Designing a nanobody against a PadR family regulator

How does a binder grip a surface where leucine, valine and proline sit among glutamines and charged side chains? It must cover the nonpolar atoms without stranding polar groups away from water or a partner. This site, on a PadR family transcriptional regulator from Actinomycetes, poses that problem.

Target sequence: MAEPKMTRTTLDVLSVLVKQDQELYGLKIAQATGVLTGTIYPILARLEKAGWVTSEWESGEEPDSRGPRRRFYRLTPNGLQRAQSALQRAASRQAAAPGRPGAAGPSIGFGA

Starting nanobody: QWQLVESGGGLVQAGGSLRLSCTASGFISSIRMIGWYRQTAGNEREWVAFIGSRGTTDYADSVKGRFTISRDNAKNTVYLQMNSLKPEDTAVYYCAAFAFERGILNLYWGQGTPVTVSS

Predicted starting complex, target first:
């Protein structure tokens, strides 16, 4: 399975998913990253095709298809391992960037 | 500091069963996911089965239907029930946890417990 492209926005999504120990719907991910939903859903689709993320439709008592029925996303065990590695690599690259004054430490590592 | 301690490995004939245990001690309130990897000679460790903080289980395809992961919160222990064992299940089994420390997700390892399945 080919690794998904690690754009900055993809890394932001992974940072949110790594931190959460439960399913998240796409609007919540968009709010946490500050990224538009139109960008979020293609990223989630690519992560799901790569087997890093799995999703399931919300079962609810509200049958209106335009209403609160949401698609929830979570990292798989493979996805969690891959995401942790990808975030670590991105943090190392950022710390080593030439000409960056006062380069900060890793930009990953959100708490639980 | 906290530790992962495995037990339950050994020698068993094909078709037999073993139950592995993994007890976590110390600071474990931040465990994101805990379970097992295994490693055969000449290969990288591969994940086998994991259970999340909310009880969601995931299994590698090679073990689905034969292995069951479970958690006993009172004993702070995770179990891997391995049934219908095959010689290809022979490996060193490592308890592993993805857990946060100072906001950083880390992967922690036990010492490993050998499992040998003879034909």
């Amino acid at each position: 399975m080919a690794e998904p492209k690690m754009t900055r926005t993809t890394l932001d999504v992974l940072s949110v998913l790594v931190k959460q120990d439960q399913e998240l719907y796409g609007l919540k991910i968009a709010q946490a990253t500050g990224v538009l939903t139109g960008t979020i859903y293609p990223i989630l689709a690519r992560l799901e095709k790569a087997g890093w993320v799995t999703s399931e439709w919300e079962s609810g008592e509200e049958p209106d298809s335009r209403g609160p029925r949401r698609r929830f996303y979570r990292l798989t065990p493979n996805g969690l391992q891959r995401a942790q590695s990808a975030l670590q690599r991105a943090a190392s690259r950022q710390a080593a960037a030439p000409g960056r004054p006062g380069a900060a430490g890793p930009s990953i590592g959100f708490g639980a | 500091q906290w530790q992962l301690v495995e037990s339950g490995g050994g020698l068993v004939q094909a078709g037999g069963s073993l139950r592995l245990s993994c007890t976590a001690s110390g600071f474990i309130s931040s465990i994101r996911m805990i379970g097992w990897y295994r490693q055969t000679a000449g290969n990288e460790r591969e994940w086998v089965a994991f259970i999340g903080s909310r009880g969601t289980t995931d299994y590698a395809d090679s073990v689905k239907g034969r292995f069951t992961i479970s958690r006993d919160n009172a004993k702070n222990t995770v179990y891997l029930q391995m049934n219908s064992l095959k010689p290809e299940d022979t490996a060193v089994y490592y308890c592993a946890a993805f857990a946060f420390e100072r906001g950083i997700l880390n992967l922690y390892w036990g010492q490993g417990t050998p499992v040998t399945v003879s034909s």

All structures and binding outcomes here are computed predictions, and none has been measured. Residues are numbered sequentially along each chain, not by an antibody scheme. Each step mutates the incumbent, the best nanobody so far, and residues are the nanobody's unless marked as the target's.

1. M33 in CDR1 rests on target P77 and L80, while S53 in CDR2 hydrogen-bonds to target D21. Briefly, what does M33L/S53T do to binding? Prediction: it impairs it. No reliable pose emerges. Both replacements are branched, and one or both may fit less easily.

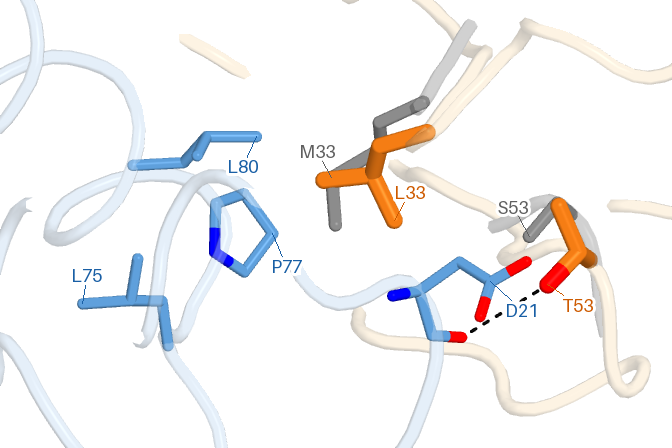
M33L/S53T near target D21, P77 and L80, with old side chains gray, new ones orange and target residues blue. These views use one predicted model apiece and draw its polar contacts as dashes; the text follows the consensus of the predictions, so the two can differ.

2. S53 bonds to target D21, and F100 in CDR3 lies against target V18 and K19. Is S53L/F100Y an improvement on the incumbent? Prediction: no, it is far worse. The complex cannot be placed with confidence. Leucine cannot form serine's side-chain hydrogen bond, and tyrosine's hydroxyl may also be awkward to accommodate.

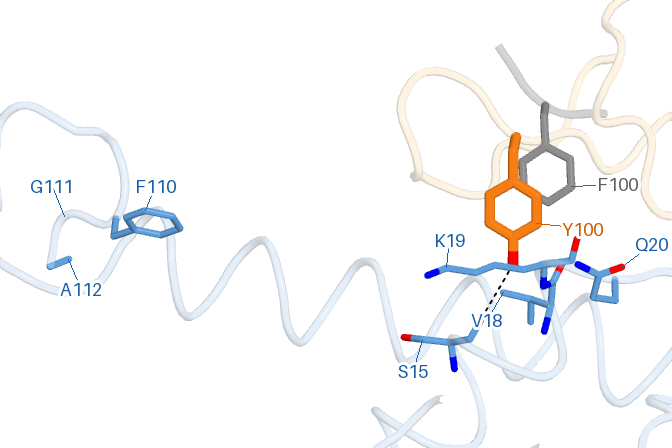
F100Y beside target V18 and K19.

3. R54 touches target Q22, and F98 covers target L80 and Q81. How does R54Y/F98S affect the bound state? Prediction: it is strongly destabilised. The pose is uncertain, but swapping a ring for serine plausibly leaves a gap over the target helix.

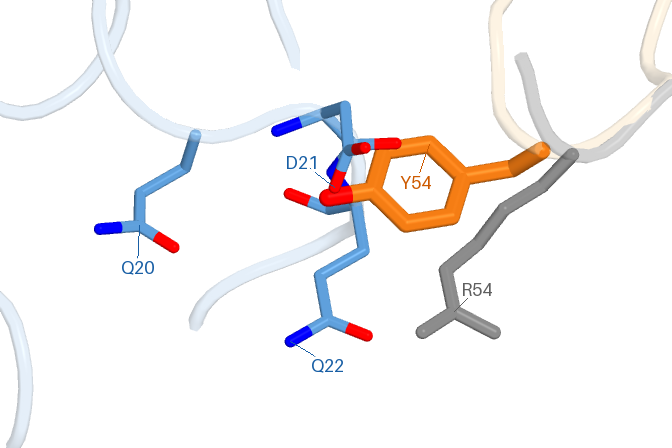
R54Y with target Q20, D21 and Q22.

4. R32 hydrogen-bonds to the target backbone at L17, V18 and Q20, while D58 forms a salt bridge with target R74. What happens to binding with R32N/D58N? Prediction: it likely falls sharply. No dependable contacts can be read, though asparagine is probably too short to bridge those backbone groups.

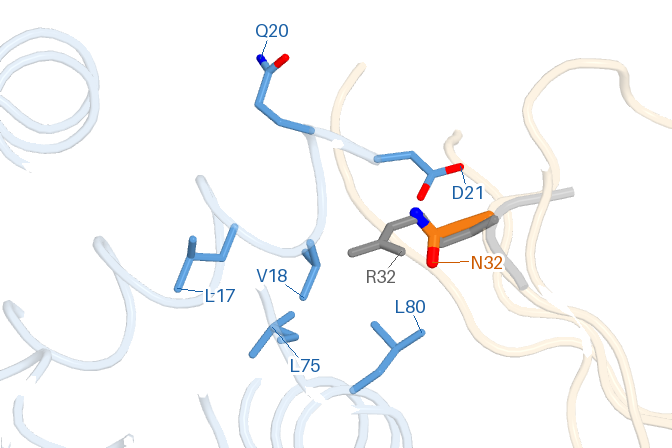
R32N near target L17, V18 and Q20.

5. S53 bonds to target D21, whereas I104 has no steady partner. What does S53K/I104H do to binding? Prediction: essentially nothing. The pose shifts, K53 only grazes target D21, H104 stays unengaged, and R32 leaves target L80. The serine's hydrogen bond therefore seems dispensable.

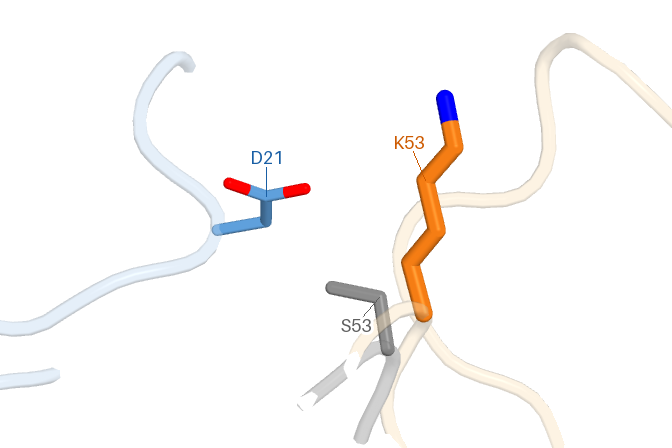
S53K beside target D21.

6. D58 pairs with target R74 and touches target P77, while N106 makes no lasting contact. Does D58K/N106E beat the incumbent? Prediction: no, it is a setback. The model settles on no trustworthy pose. Repulsion between lysine and target R74 is one possible cause.

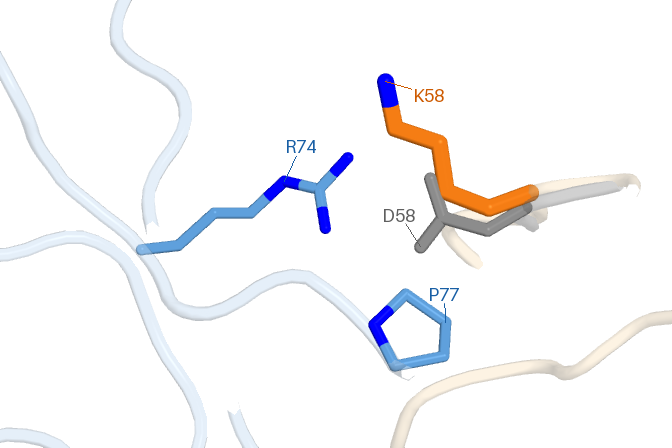
D58K with target R74 and P77.

7. F98 sits on target L80 and Q81, and F100 on target V18 and K19. What is the impact of F98I/F100E on the bound state? Prediction: it is greatly destabilised. The arrangement is unresolved. Losing both rings probably reduces nonpolar coverage, and glutamate is costly to bury.

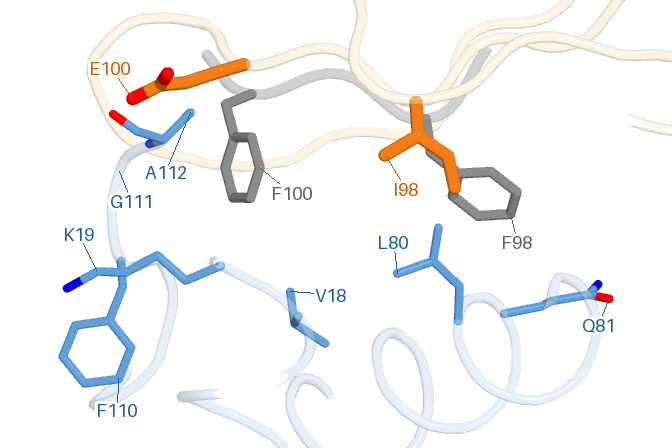
F98I/F100E among target V18, K19, L80 and Q81.

8. R32 holds the target backbone, and L105 nestles against target V18, L80 and Q84. Where does binding go with R32N/L105Q? Prediction: likely far down. There is no credible pose to inspect. A second large loss involving R32N casts suspicion on it, although putting polar glutamine on a nonpolar patch could also hurt.

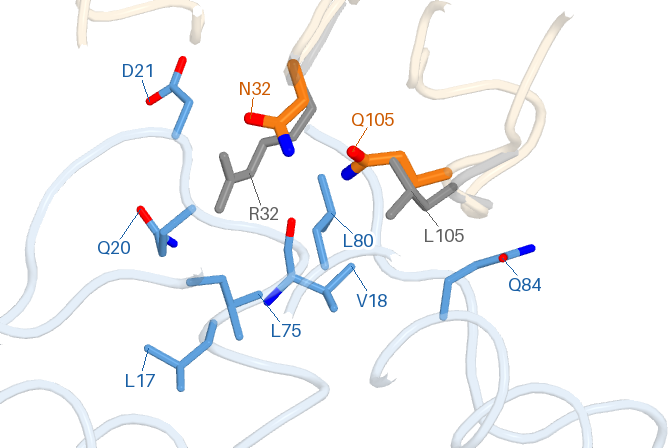
R32N/L105Q near target L17, V18, L80 and Q84.

9. D58 makes its salt bridge with target R74, and I104 has no regular contact. In short, what does D58I/I104N do to binding? Prediction: it improves it greatly, and this variant becomes the incumbent. In a shifted pose, I58 lies against target T54, R74, T76 and P77, while N104 hydrogen-bonds to target Q88. R32 gains a salt bridge with target D21. In the framework, Y37 moves its hydrogen bond from target Q81 to N78, and W47 reaches target T76. Threonine methyl groups, a proline ring and an arginine stem all offer nonpolar surface, which may reward isoleucine more than a salt bridge rewards aspartate. Either mutation could contribute to the gain.

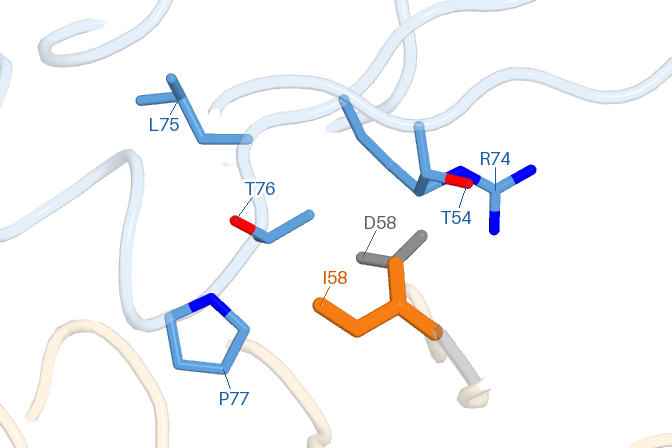
D58I among target T54, R74, T76 and P77.

10. G52 just brushes target D21, and T56 leans on target R74. Does G52D/T56W improve on the new incumbent? Prediction: no, they are roughly equal, and the incumbent stays. W56 meets target Q20, Q22 and E23, but D52 finds no partner, and R32 and S53 lose their bonds to target D21. Gains and losses may cancel.

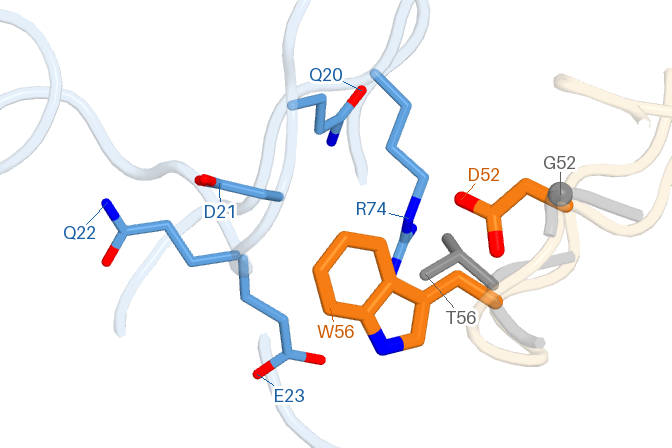
G52D/T56W with target Q20, D21, Q22, E23 and R74.

11. I28 has no steady contact, while I58 touches target T54, R74, T76 and P77. How does the bound state respond to I28T/I58H? Prediction: it is severely destabilised. The pose moves, H58 keeps only target P77, and the T57 backbone loses its hydrogen bond to target R74. A flat, polar histidine probably fits this patch less well than isoleucine.

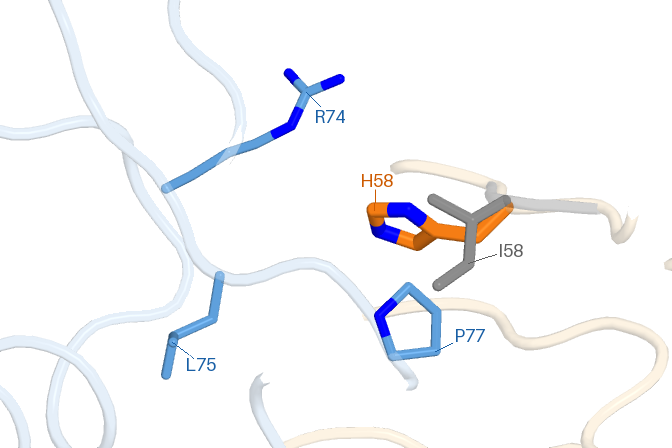
I58H beside target R74, L75 and P77.

12. M33 and F50 both press on target P77, and M33 also on target L80. What becomes of binding with M33I/F50I? Prediction: it likely drops steeply. No firm pose results. Isoleucine may be too short and stiff to enclose the proline as a flexible chain and a ring do.

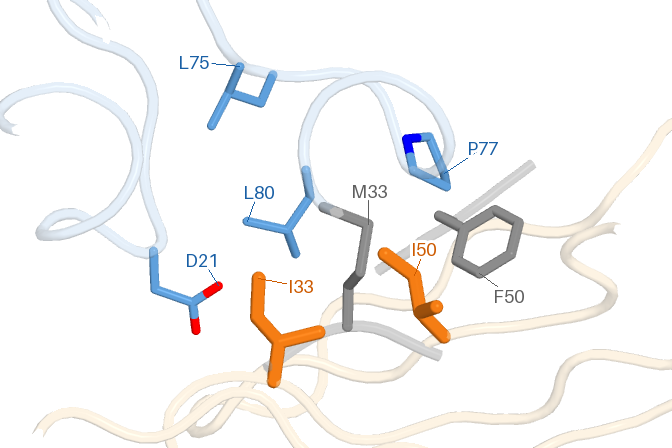
M33I/F50I around target P77 and L80.

13. M33 spans target P77 and L80, and G52 skims target D21. What does M33R/G52R mean for binding? Prediction: it impairs it badly. The nanobody adopts a different pose, with R52 unengaged. R33 forms a salt bridge with target D21 and keeps target L80, but leaves the proline. The new charge pair apparently cannot replace the original fit.

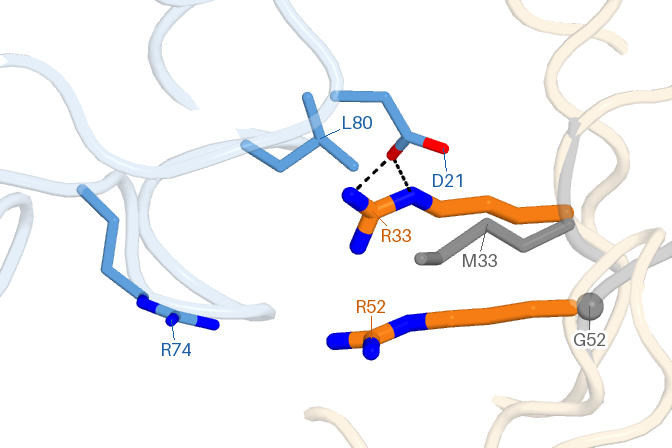
M33R/G52R with target D21, R74 and L80.

14. F100 now rests on target Q84, and N104 bonds to target Q88. Is F100L/N104I better than the incumbent? Prediction: no, it is worse. L100 still meets target Q84, but I104 scarcely reaches target Q88, and I58 slips off target P77. The lost hydrogen bond may matter, as may the lost ring.

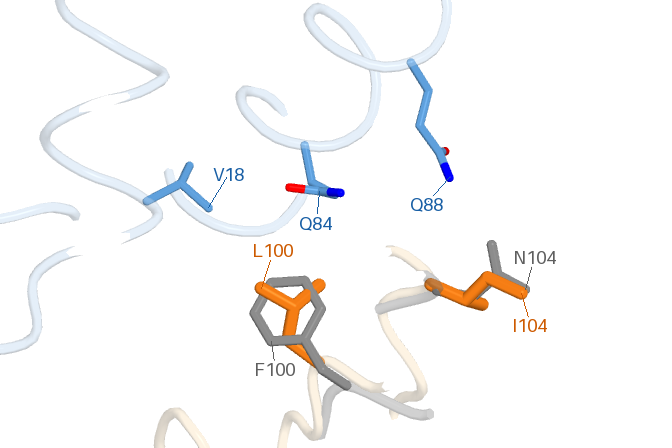
F100L/N104I near target V18, Q84 and Q88.

15. R32 bonds to the backbone of target L17 and V18 and pairs with target D21, while L105 contacts target L80 and Q84. What does R32W/L105V do to the bound state? Prediction: it is heavily destabilised. W32 bonds to the backbone of target Q20 instead. V105 keeps target L80 but holds target Q84 only through a backbone hydrogen bond. Tryptophan lacks arginine's charge and multiple hydrogen-bond donors, which probably contributes.

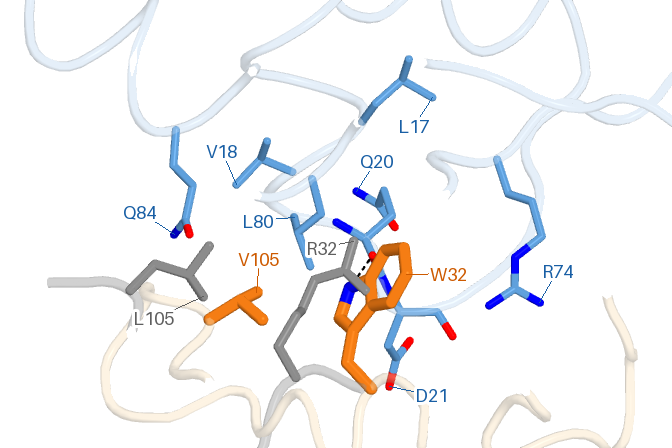
R32W/L105V among target L17, V18, Q20, D21, L80 and Q84.

16. G52 and L107 make only glancing contact with target D21 and Q81, respectively. What happens to binding with G52D/L107V? Prediction: it likely rises, and both mutations join the incumbent. V107 and L105 settle against target Q81, R54 touches target Q22, and R32 trades its salt bridge for a hydrogen bond to target Q20. D52 has no steady partner. Closer CDR3 packing is a plausible cause, since the other G52D variant brings no gain, but neither mutation is tested alone.

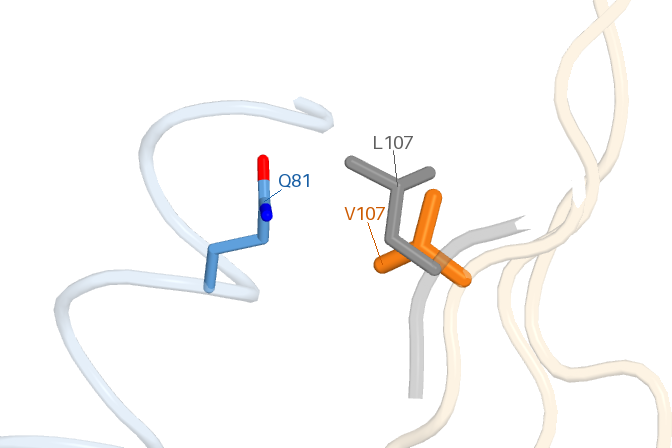
L107V beside target Q81.

17. I58 now lies on target T54 and R74, and F100 on target V18 and Q84. Briefly, how does I58D/F100I change binding? Prediction: it impairs it greatly. With the pose in doubt, contacts cannot explain the loss, though it fits a preference for nonpolar bulk at binder position 58 and phenylalanine at 100.

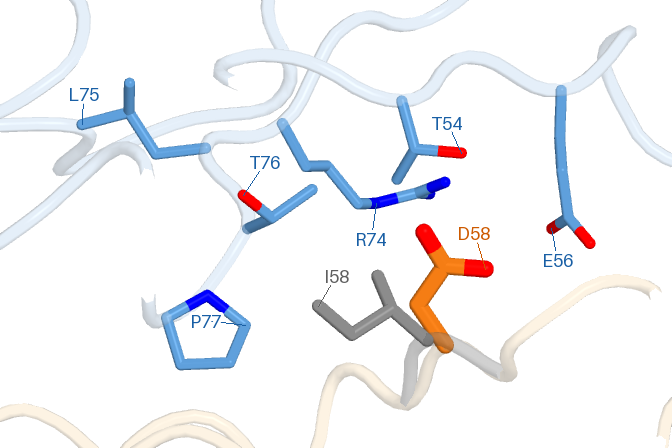
I58D near target T54, E56, R74 and P77.

The best design is the variant from step 16, carrying G52D/D58I/I104N/L107V. It is predicted to bind far better than the starting nanobody, and its interface is modelled with confidence.

Final sequence: QWQLVESGGGLVQAGGSLRLSCTASGFISSIRMIGWYRQTAGNEREWVAFIDSRGTTIYADSVKGRFTISRDNAKNTVYLQMNSLKPEDTAVYYCAAFAFERGNLNVYWGQGTPVTVSS

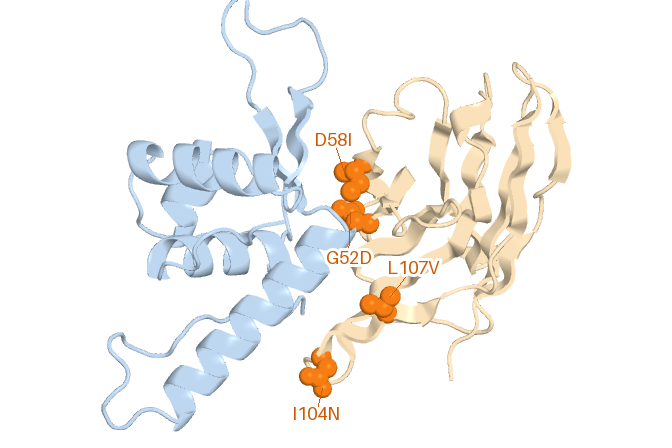
The final complex, with the target pale blue, the nanobody pale orange and side chains that differ from the start as orange spheres.

What does this target want? The predictions favor a nonpolar cover over target P77, L80 and the neighbouring helix surface, supplied by flexible M33, aromatic W47, F50, F98 and F100, and aliphatic L105 and V107. They favor isoleucine at binder position 58, against target T54 and R74, over the charged or polar alternatives tried. Around this core they favor well-placed hydrogen bonds: a long arginine at binder position 32 reaching the backbone of target L17 and V18, and Y37 meeting target N78. N104 is retained, although its bond to target Q88 is absent from the final interface.

Binder positions 52, 53 and 56 appear to tolerate some change. The predictions argue against replacing R32 or M33, stripping the aromatic rings, or giving up packing for a salt bridge. Because every step changes two residues, each of these single-position preferences remains an inference.